# An antibody Fv against a Vibrio cholerae lyase

The target is a probable lactoylglutathione lyase from Vibrio cholerae serotype O1. The site combines a helical surface of mixed polar and nonpolar side chains with a neighbouring strand that carries leucines and charged residues.

Target sequence: MSNHRILHTMLRVGDLDKSIEFYTQVMGMSLLRKNENTEYKYTLAFLGYGDESQGAVIELTYNWGVADYEKGNAYGHIAIGVDDIYATCDTIKAAGGIVTREPGPVKGGTTHIAFVKDPDGYMIELIQNKQAHAGLEG

Starting Fv: VH: EVQLVQSGAEVKKPGASVKVSCKASGYAIIFSYMHWVRQAPGQGLEWIGGIKAHRRKTIYRRKFQGRVTMTADTSTSTVYMELSSLRSEDTAVYYCAREFIFRLDYWGQGTLVTVSS VL: DVQVTQSPSSLSASVGDRVTITCRSSQSLYTKEVNYALSWYLHKPGKAPQLLIYEASKRASGVPDRFSGSGSGTDFTLTISSLQPEDFATYYCMQGKTRPFTFGQGTKVEIK

Predicted structure:
């Protein structure tokens, strides 16, 4: 059995506080830690839904003074399982975010998905968790 | 642009209850704590408690435990604070404020609650 | 509960003066998320409090350069390098590390 695991996926961002707000206030993650490096002029922020020792997290990298990045055509998306995909998309729209595919079942299946963009335009796939609809009554 | 708009001033008699609303715009409230802070005449700022709508998480300062109830309605983007068994020392301006990463970055305009016989 | 104590309780100053306000916490405010979870607020009668400084030393958006914060551990300072007419107000520090959030008792800055 392997102890290997994905620790994080890193995304370069143009406005760190705006991205932290999106992933915490809109997507419901926690800010786990920040690291400033004044010598190399960057700031890292680590965000996730639980302990870094147990699950993979997102690393946001802000290079000081760099507002935009060329993403090319090779990036696809990361996927986030959510409790209620319809409510999550409503939350994203209310916060001024972009929903590029409205929530609904996949073609030929029953899994509900949506696609959204973060503040830097990184595509995120949302996937409905099996019990998420029942959990949103509380 | 985040805005927090509170309900208007209230005058109450001792023993009554008051319910103050705080309507948020410019962000979604579900994963953010909204806090309530008051200032009585001649006094400093006093934290009362906070609510996060996701899973209805509340925390109240011990002094107010049993008299304060906070609720949230995500469909109207509104948070409520109800304070019961009012006393004259509850006369204060009540503020809602949004928490973002260990700070209160946006505040409502305040609601004066006057408790007098 | 974490207590925070401000000094002084009030001060009189003239436009152009350098003003220093201190905030002392009963325990360290260090966090791995932000280093120090201490913030400073300006409050004028009839107005909402306004965030000035967060993470002990970072200015909030739109806050003038004359405001600065410093400190570490349990000891923090707000400095106004050249007091302006609009700066006559009451200033509060707040620890945001643990619940309940606690404010200092306030420092009233008055015109001399």
């Amino acid at each position: 059995m392997s102890n290997h695991r994905i620790l994080h996926t890193m995304l370069r961002v143009g406005d760190l506080d705006k991205s932290i707000e999106f992933y915490t206030q809109v997507m419901g993650m926690s800010l786990l830690r920040k690291n400033e490096n004044t010598e190399y002029k960057y700031t890292l922020a680590f965000l996730g839904y639980g302990d870094e020792s147990q699950g993979a997290v997102i690393e946001l990298t802000y290079n000081w003074g760099v507002a935009d990045y060329e993403k090319g055509n090779a990036y696809g998306h990361i996927a986030i399982g959510v409790d209620d995909i319809y409510a999550t998309c409503d939350t994203i729209k209310a916060a001024g975010g972009i929903v590029t595919r409205e929530p609904g079942p996949v073609k030929g299946g029953t899994t509900h998905i949506a696609f959204v963009k973060d503040p830097d335009g990184y595509m995120i796939e949302l996937i409905q968790n099996k019990q998420a609809h029942a959990g949103l009554e509380g | 642009e985040v805005q927090l708009v509170q309900s208007g001033a209230e005058v109450k008699k001792p023993g009554a209850s008051v319910k103050v609303s705080c309507k948020a715009s410019g962000y979604a409230i579900i994963f953010s704590y909204m806090h309530w802070v008051r200032q009585a005449p001649g006094q400093g700022l006093e934290w009362i408690g906070g609510i996060k709508a996701h899973r209805r998480k509340t925390i109240y300062r011990r002094k107010f435990q049993g008299r304060v109830t906070m609720t949230a309605d995500t469909s109207t983007s509104t948070v409520y604070m109800e304070l019961s068994s009012l006393r004259s020392e509850d006369t204060a301006v009540y503020y809602c404020a949004r928490e973002f990463i260990f700070r209160l970055d946006y505040w409502g305009q305040g609601t004066l609650v006057t408790v007098s016989s | 509960d974490v207590q925070v104590t401000q000094s002084p309780s009030s001060l009189s100053a003239s436009v152009g003066d350098r003003v220093t306000i201190t905030c002392r916490s009963s325990q360290s405010l260090y966090t791995k998320e932000v280093n120090y979870a201490l913030s400073w607020y300006l409050h004028k009668p009839g107005k909402a409090p306004q965030l000035l400084i967060y993470e002990a030393s970072k200015r909030a958006s739109g806050v003038p350069d004359r405001f600065s914060g410093s400190g570490s551990g349990t000891d923090f300072t707000l400095t106004i390098s050249s007091l302006q007419p609009e700066d006559f107000a009451t200033y509060y520090c707040m620890q945001g590390k643990t619940r309940p959030f606690t404010f200092g008792q306030g420092t009233k800055v008055e015109i001399k």

Structures and outcomes are both computed: a prediction, not an assay, decides each comparison. Numbering is sequential along each chain. Binder residues are marked VH or VL, and unmarked residues belong to the target. Each mutant is compared with the reference, the best design so far, which is initially the starting Fv.

## The heavy-chain loops on the helices

The first mutation is VH Phe100→Lys, in CDR-H3, where the ring rests against Ile20, Glu21 and Gln25. Predicted binding after this change is far weaker. The model cannot place the Fv reliably. Lysine might seem a good partner for Glu21, but the position probably needs a broader nonpolar surface, and a charge is costly to shield from water.

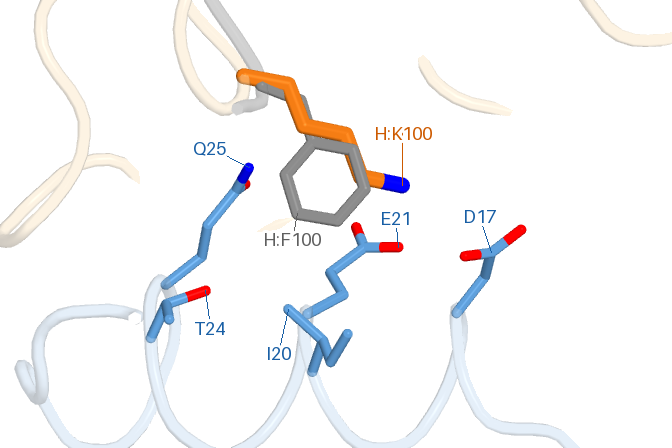
VH Phe100→Lys, with the old side chain gray, the new one orange, and target residues Asp17, Ile20, Glu21, Thr24 and Gln25 blue. Dashes in these pictures mark polar contacts in a single prediction; the text goes by what most predictions agree on, which may be fewer bonds.

In CDR-H1, VH Ala28→Pro replaces a methyl group that touches Thr91. Against the reference, this mutant likely wins on predicted binding, and it becomes the new reference. Proline keeps Thr91 and also reaches Val26. Its compact ring presumably adds nonpolar contact and may steady the loop.

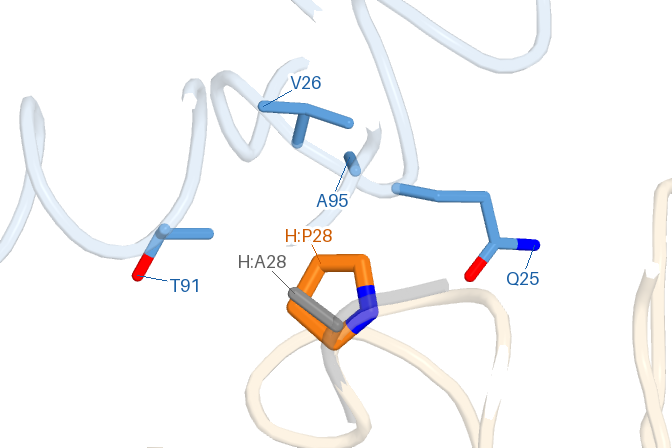
VH Ala28→Pro beside Gln25, Val26, Thr91 and Ala95.

VH Phe100→Leu comes paired with VL Glu33→Gln. The phenylalanine lies on the helix, while the CDR-L1 glutamate leans on Leu31 and Leu32 in the strand. In the model, this form performs worse than the reference. The glutamine keeps both strand contacts, but the leucine holds only Gln25. VH Pro28, VH Phe31 and VH Ile101 each lose some packing, although VH Arg55 gains a salt bridge to Glu137. A looser fit on the helix may explain the loss, but neither mutation is tested alone.

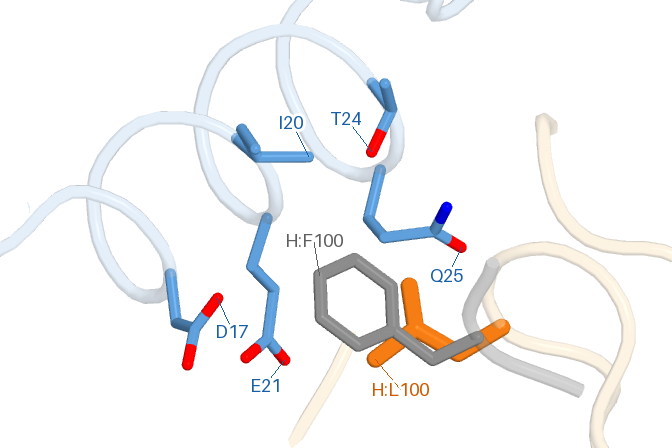
VH Phe100→Leu among Asp17, Ile20, Glu21, Thr24 and Gln25.

The next mutant combines VL Glu33→Gln, again beside the strand leucines, with VH Ser32→Ala, where the serine hydrogen-bonds to Gln25. Computed binding is slightly stronger, and both mutations are carried forward. Alanine now packs against Gln25, VH Phe100 lets go of that residue, and the glutamine stays on Leu31 and Leu32. A neutral amide may suit those leucines better than a charge does, though the small gain could come from either change.

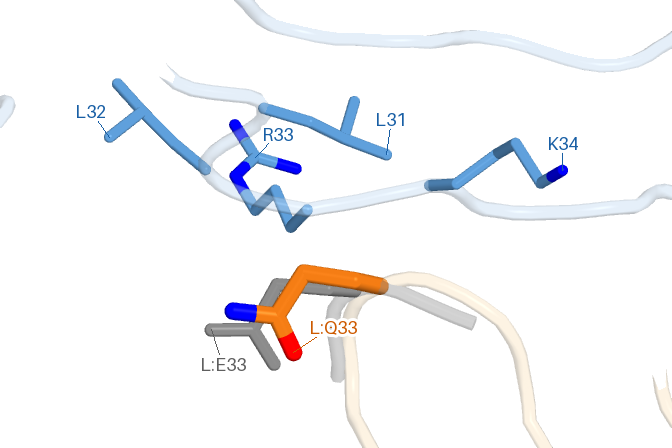
VL Glu33→Gln alongside Leu31, Leu32, Arg33 and Lys34.

## Around the contact surface

VH Tyr33→Trp and VH Leu104→Phe enlarge residues in CDR-H1 and CDR-H3 that have no consistent contact with the target. The pair likely ties with the reference on predicted binding and is not kept. Neither new ring engages the target. Elsewhere, VH His54 and VH Arg55 gain hydrogen bonds to Glu137 and the Gly135 backbone, respectively, while VL Gln33 loses Leu32. These shifts apparently add up to little.

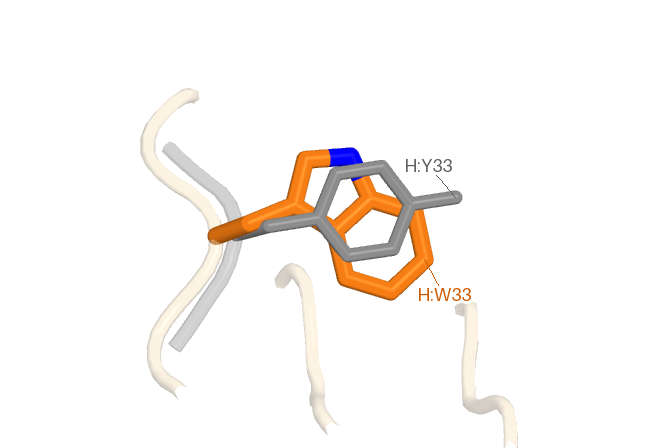
VH Tyr33→Trp, with no target residue near enough to draw.

VL Phe101→Trp alters a CDR-L3 residue that also stands clear of the target. This form is predicted to perform on a par with the reference, which stays. The tryptophan finds no partner either. VH Arg55 pairs with Glu137 and the contacts around Gln25 are reshuffled, but extra aromatic surface seems of little use where it meets no target.

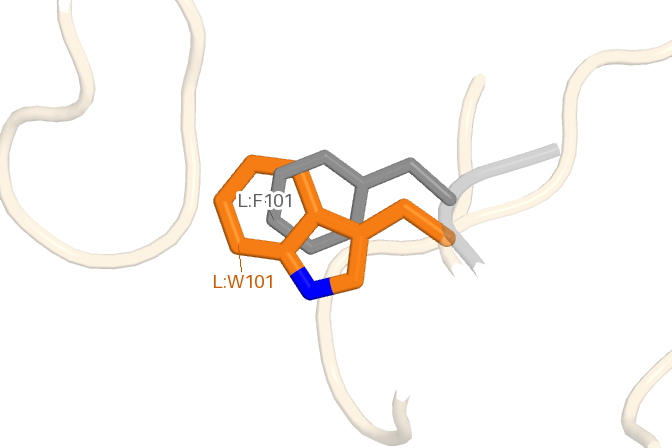
VL Phe101→Trp, with no target residue within drawing range.

In CDR-H2, VH Ala53→Pro changes another residue without a lasting target contact. Modelled binding is weaker, so alanine stays. The proline makes no contact of its own; VH Arg55 gains a salt bridge to Asp83, and VH Pro28 slips off Val26. The contacts do not clearly explain the result, though proline may restrict the backbone in a way that disturbs neighbouring CDR-H1.

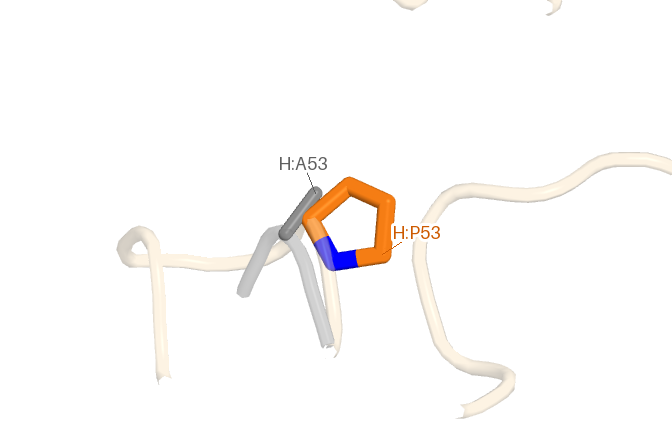
VH Ala53→Pro, with no target residue close enough to show.

## Across the helices and the strand

VH Phe100→Tyr is combined with VL Glu55→Asp. In the current reference, the ring covers Asp17, Ile20 and Glu21, and the CDR-L2 glutamate forms a salt bridge with Lys34 while lying near Glu36. The prediction is a likely tie, and the reference is unchanged. Tyrosine hydrogen-bonds to the Glu21 backbone and rests on Gln25, whereas the shorter aspartate loses Lys34. CDR-H2 gains polar contacts with Asp83 as CDR-H1 sheds packing on Gln25 and Val26, so gains and losses may cancel.

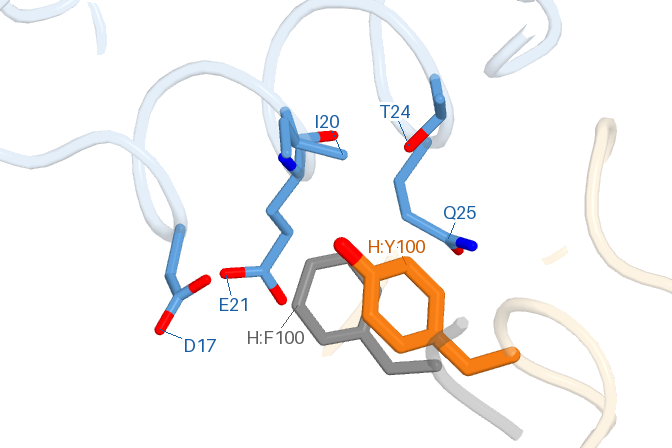
VH Phe100→Tyr near Asp17, Ile20, Glu21, Thr24 and Gln25.

VH Phe100→Val and VL Gln33→Leu replace the same ring on the helix and the amide against Leu31 and Leu32. The computed complex performs far worse than the reference. No dependable binding position emerges. Valine is short and branches close to the backbone, so it may fail to reach the helix, but the VL mutation could share the blame.

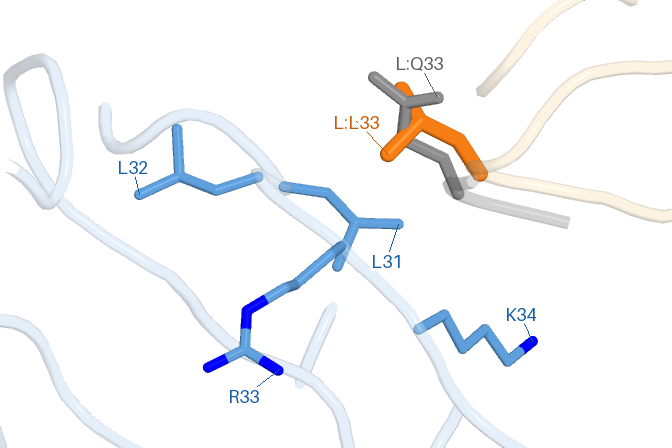
VL Gln33→Leu next to Leu31, Leu32, Arg33 and Lys34.

VH Pro28→Tyr and VH Phe31→Met both fall in CDR-H1. The proline touches Val26 and Thr91, and the phenylalanine spans Gln25, Val26, Met27 and Gly28. Binding after these mutations is predicted to be far weaker. Tyrosine lies along Thr91, Ala94 and Ala95, methionine retains only Gln25 and Gly28, and VH Arg98 loses a hydrogen bond to Gln25. Neither new residue touches Val26, which suggests that the loop sits less snugly, though the two effects cannot be separated.

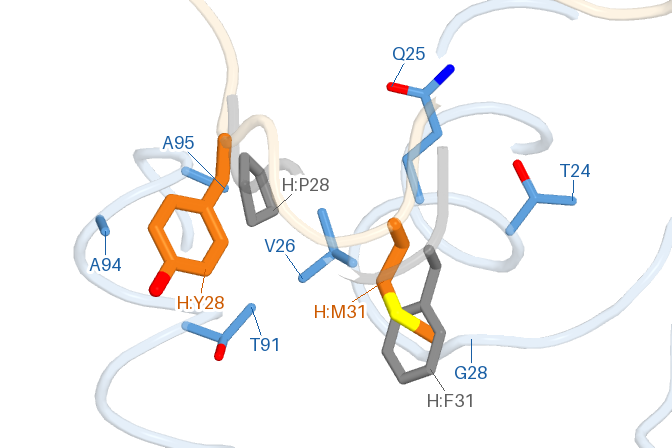
VH Pro28→Tyr and VH Phe31→Met with Thr24, Gln25, Val26, Gly28, Thr91, Ala94 and Ala95.

VH Phe100→Ala accompanies VL Lys58→Asn. The ring contacts Asp17, Ile20 and Glu21; the CDR-L2 lysine pairs with Glu36 but also sits near the like-charged Lys34. Against the reference, this mutant likely loses heavily on predicted binding. Its placement is too uncertain to assign contacts. Giving up helix packing and a strand salt bridge together plausibly leaves too little to orient the Fv.

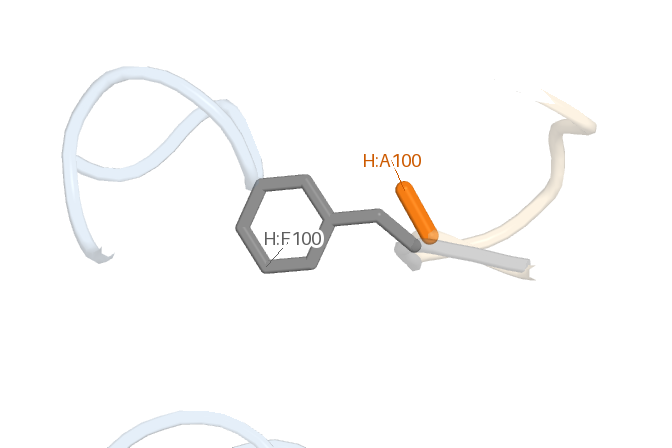
VH Phe100→Ala, with the old binder superimposed on the new pose and no target residue near enough to draw.

VH Glu99→Ser and VL Glu55→Gly replace two acids, the first only grazing Gln25 and the second paired with Lys34. This form is expected to perform far worse than the reference, and the model settles on no convincing complex. The lost salt bridge seems an incomplete explanation, since the mutant with VL Asp55 also lacks it and ties. Glycine may loosen CDR-L2, or VH Glu99 may help shape CDR-H3.

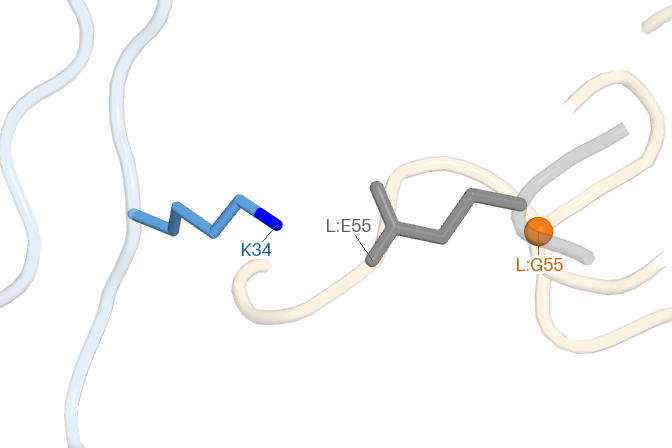
VL Glu55→Gly opposite Lys34.

VH Phe31→Asn and VH Ile101→Ala change the ring spanning Gln25 to Gly28 and the side chain that bridges Ile20 and Leu31. Predicted binding is about the same, and neither is kept. Asparagine still touches Gln25 and Gly28 and adds a hydrogen bond to the Gln25 backbone, while alanine just brushes Leu31. The new bond may offset the lost packing, or these large side chains may matter less than their contacts suggest.

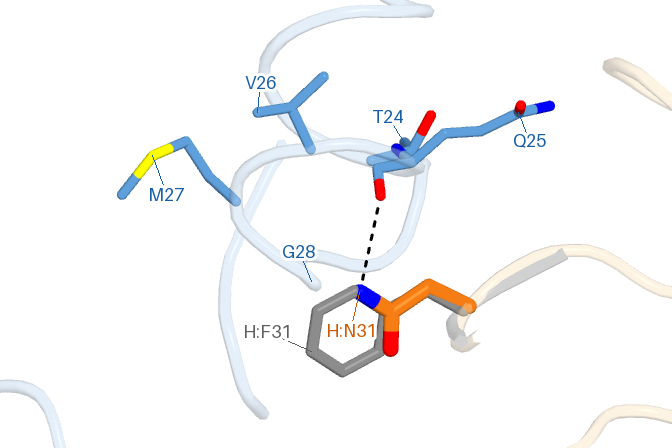
VH Phe31→Asn beside Thr24, Gln25, Val26, Met27 and Gly28.

VH Arg55→Asp is paired with VH Phe100→Leu. The arginine, which meets Asp83 in the starting Fv, has no stable partner in the reference; the ring sits on Asp17, Ile20 and Glu21. This mutant likely wins on computed binding and becomes the reference. Aspartate makes no steady contact, and leucine packs against Glu21 and Gln25. VH Tyr27 now settles onto Glu21, Val26 and Ala95, while VH Pro28 leaves Val26, and VH Ala32 and VH Arg98 lose contacts with Gln25.

The same leucine appears in an earlier mutant that loses, so its value seems to depend on its surroundings. Here the gain may come from the repositioning of CDR-H1, and neither mutation can claim it alone.

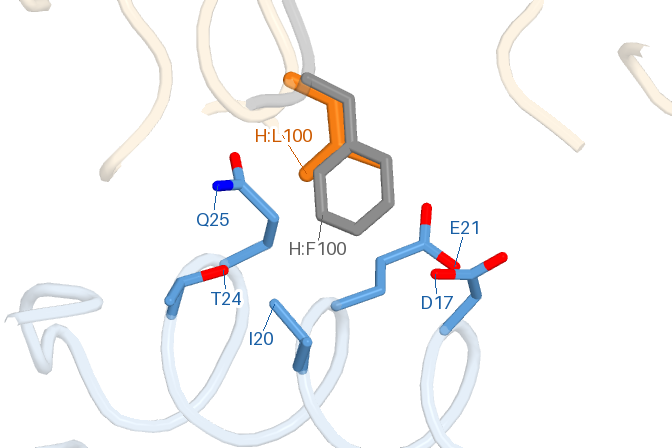
VH Phe100→Leu facing Asp17, Ile20, Glu21, Thr24 and Gln25.

VL Lys32→Trp changes a CDR-L1 residue that lies against Arg33 and shares a backbone-to-backbone hydrogen bond with Lys34. In the prediction, the tryptophan form performs far worse than the reference, and the Fv has no well-defined position. A backbone bond does not itself require lysine, so the likely trouble is that the bulky indole keeps the loop from lining up with the strand.

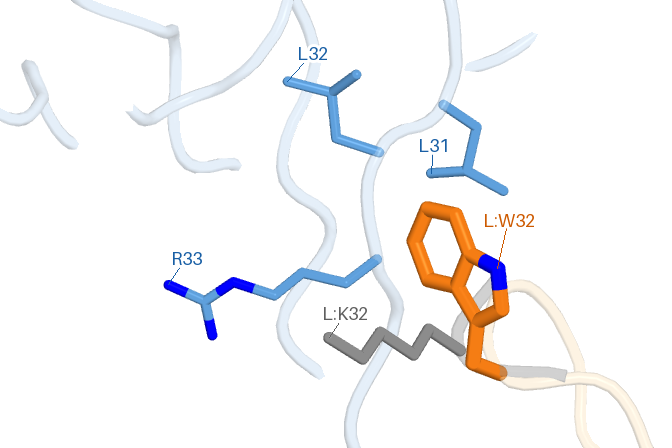
VL Lys32→Trp by Leu31, Leu32 and Arg33.

## The whole interface

The best design carries VH Ala28→Pro, VH Ser32→Ala, VH Arg55→Asp, VH Phe100→Leu and VL Glu33→Gln. It is predicted to bind far better than the starting Fv, with moderate confidence in the modelled interface.

Final Fv: VH: EVQLVQSGAEVKKPGASVKVSCKASGYPIIFAYMHWVRQAPGQGLEWIGGIKAHDRKTIYRRKFQGRVTMTADTSTSTVYMELSSLRSEDTAVYYCARELIFRLDYWGQGTLVTVSS VL: DVQVTQSPSSLSASVGDRVTITCRSSQSLYTKQVNYALSWYLHKPGKAPQLLIYEASKRASGVPDRFSGSGSGTDFTLTISSLQPEDFATYYCMQGKTRPFTFGQGTKVEIK

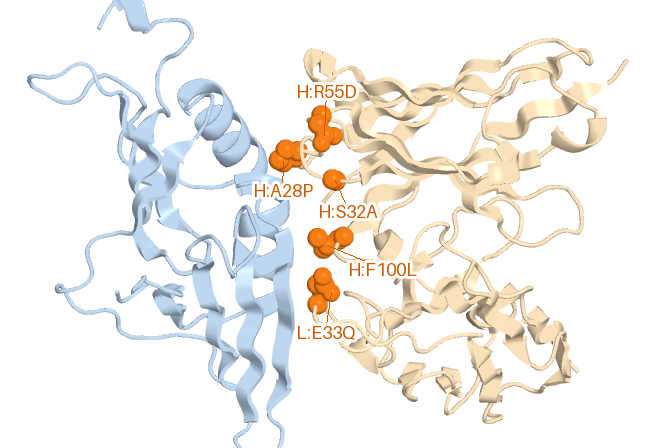
The final complex, with the target pale blue, the binder pale orange and the side chains that differ from the start as orange spheres.

On the helices, the predictions favor mostly nonpolar packing. Proline at VH 28, the only gain isolated by a single mutation, ends up against Thr91, Ala94 and Ala95, with VH Tyr27 and VH Phe31 covering Val26. VH 100 suits a sizeable uncharged side chain over Glu21: phenylalanine or, in a suitable setting, leucine or tyrosine. VH Arg98 supplies a salt bridge to Glu21, though it is never varied. VH 31 and VH 101 look more forgiving, since together they accept asparagine and alanine.

Along the strand, the predictions favor a slender lysine at VL 32 with its backbone bonded to Lys34, and they accept a neutral glutamine at VL 33 against Leu31 and Leu32. VL Glu55 and VL Lys58 complement the charges of Lys34 and Glu36, although their separate contributions remain unknown.

The changes the predictions most clearly disfavor are lysine at VH 100, tryptophan at VL 32 and, less severely, proline at VH 53. Paired mutations also warn against valine or alanine at VH 100, tyrosine at VH 28 with methionine at VH 31, and serine at VH 99 with glycine at VL 55. Larger aromatic side chains at positions that do not reach the target bring no predicted benefit.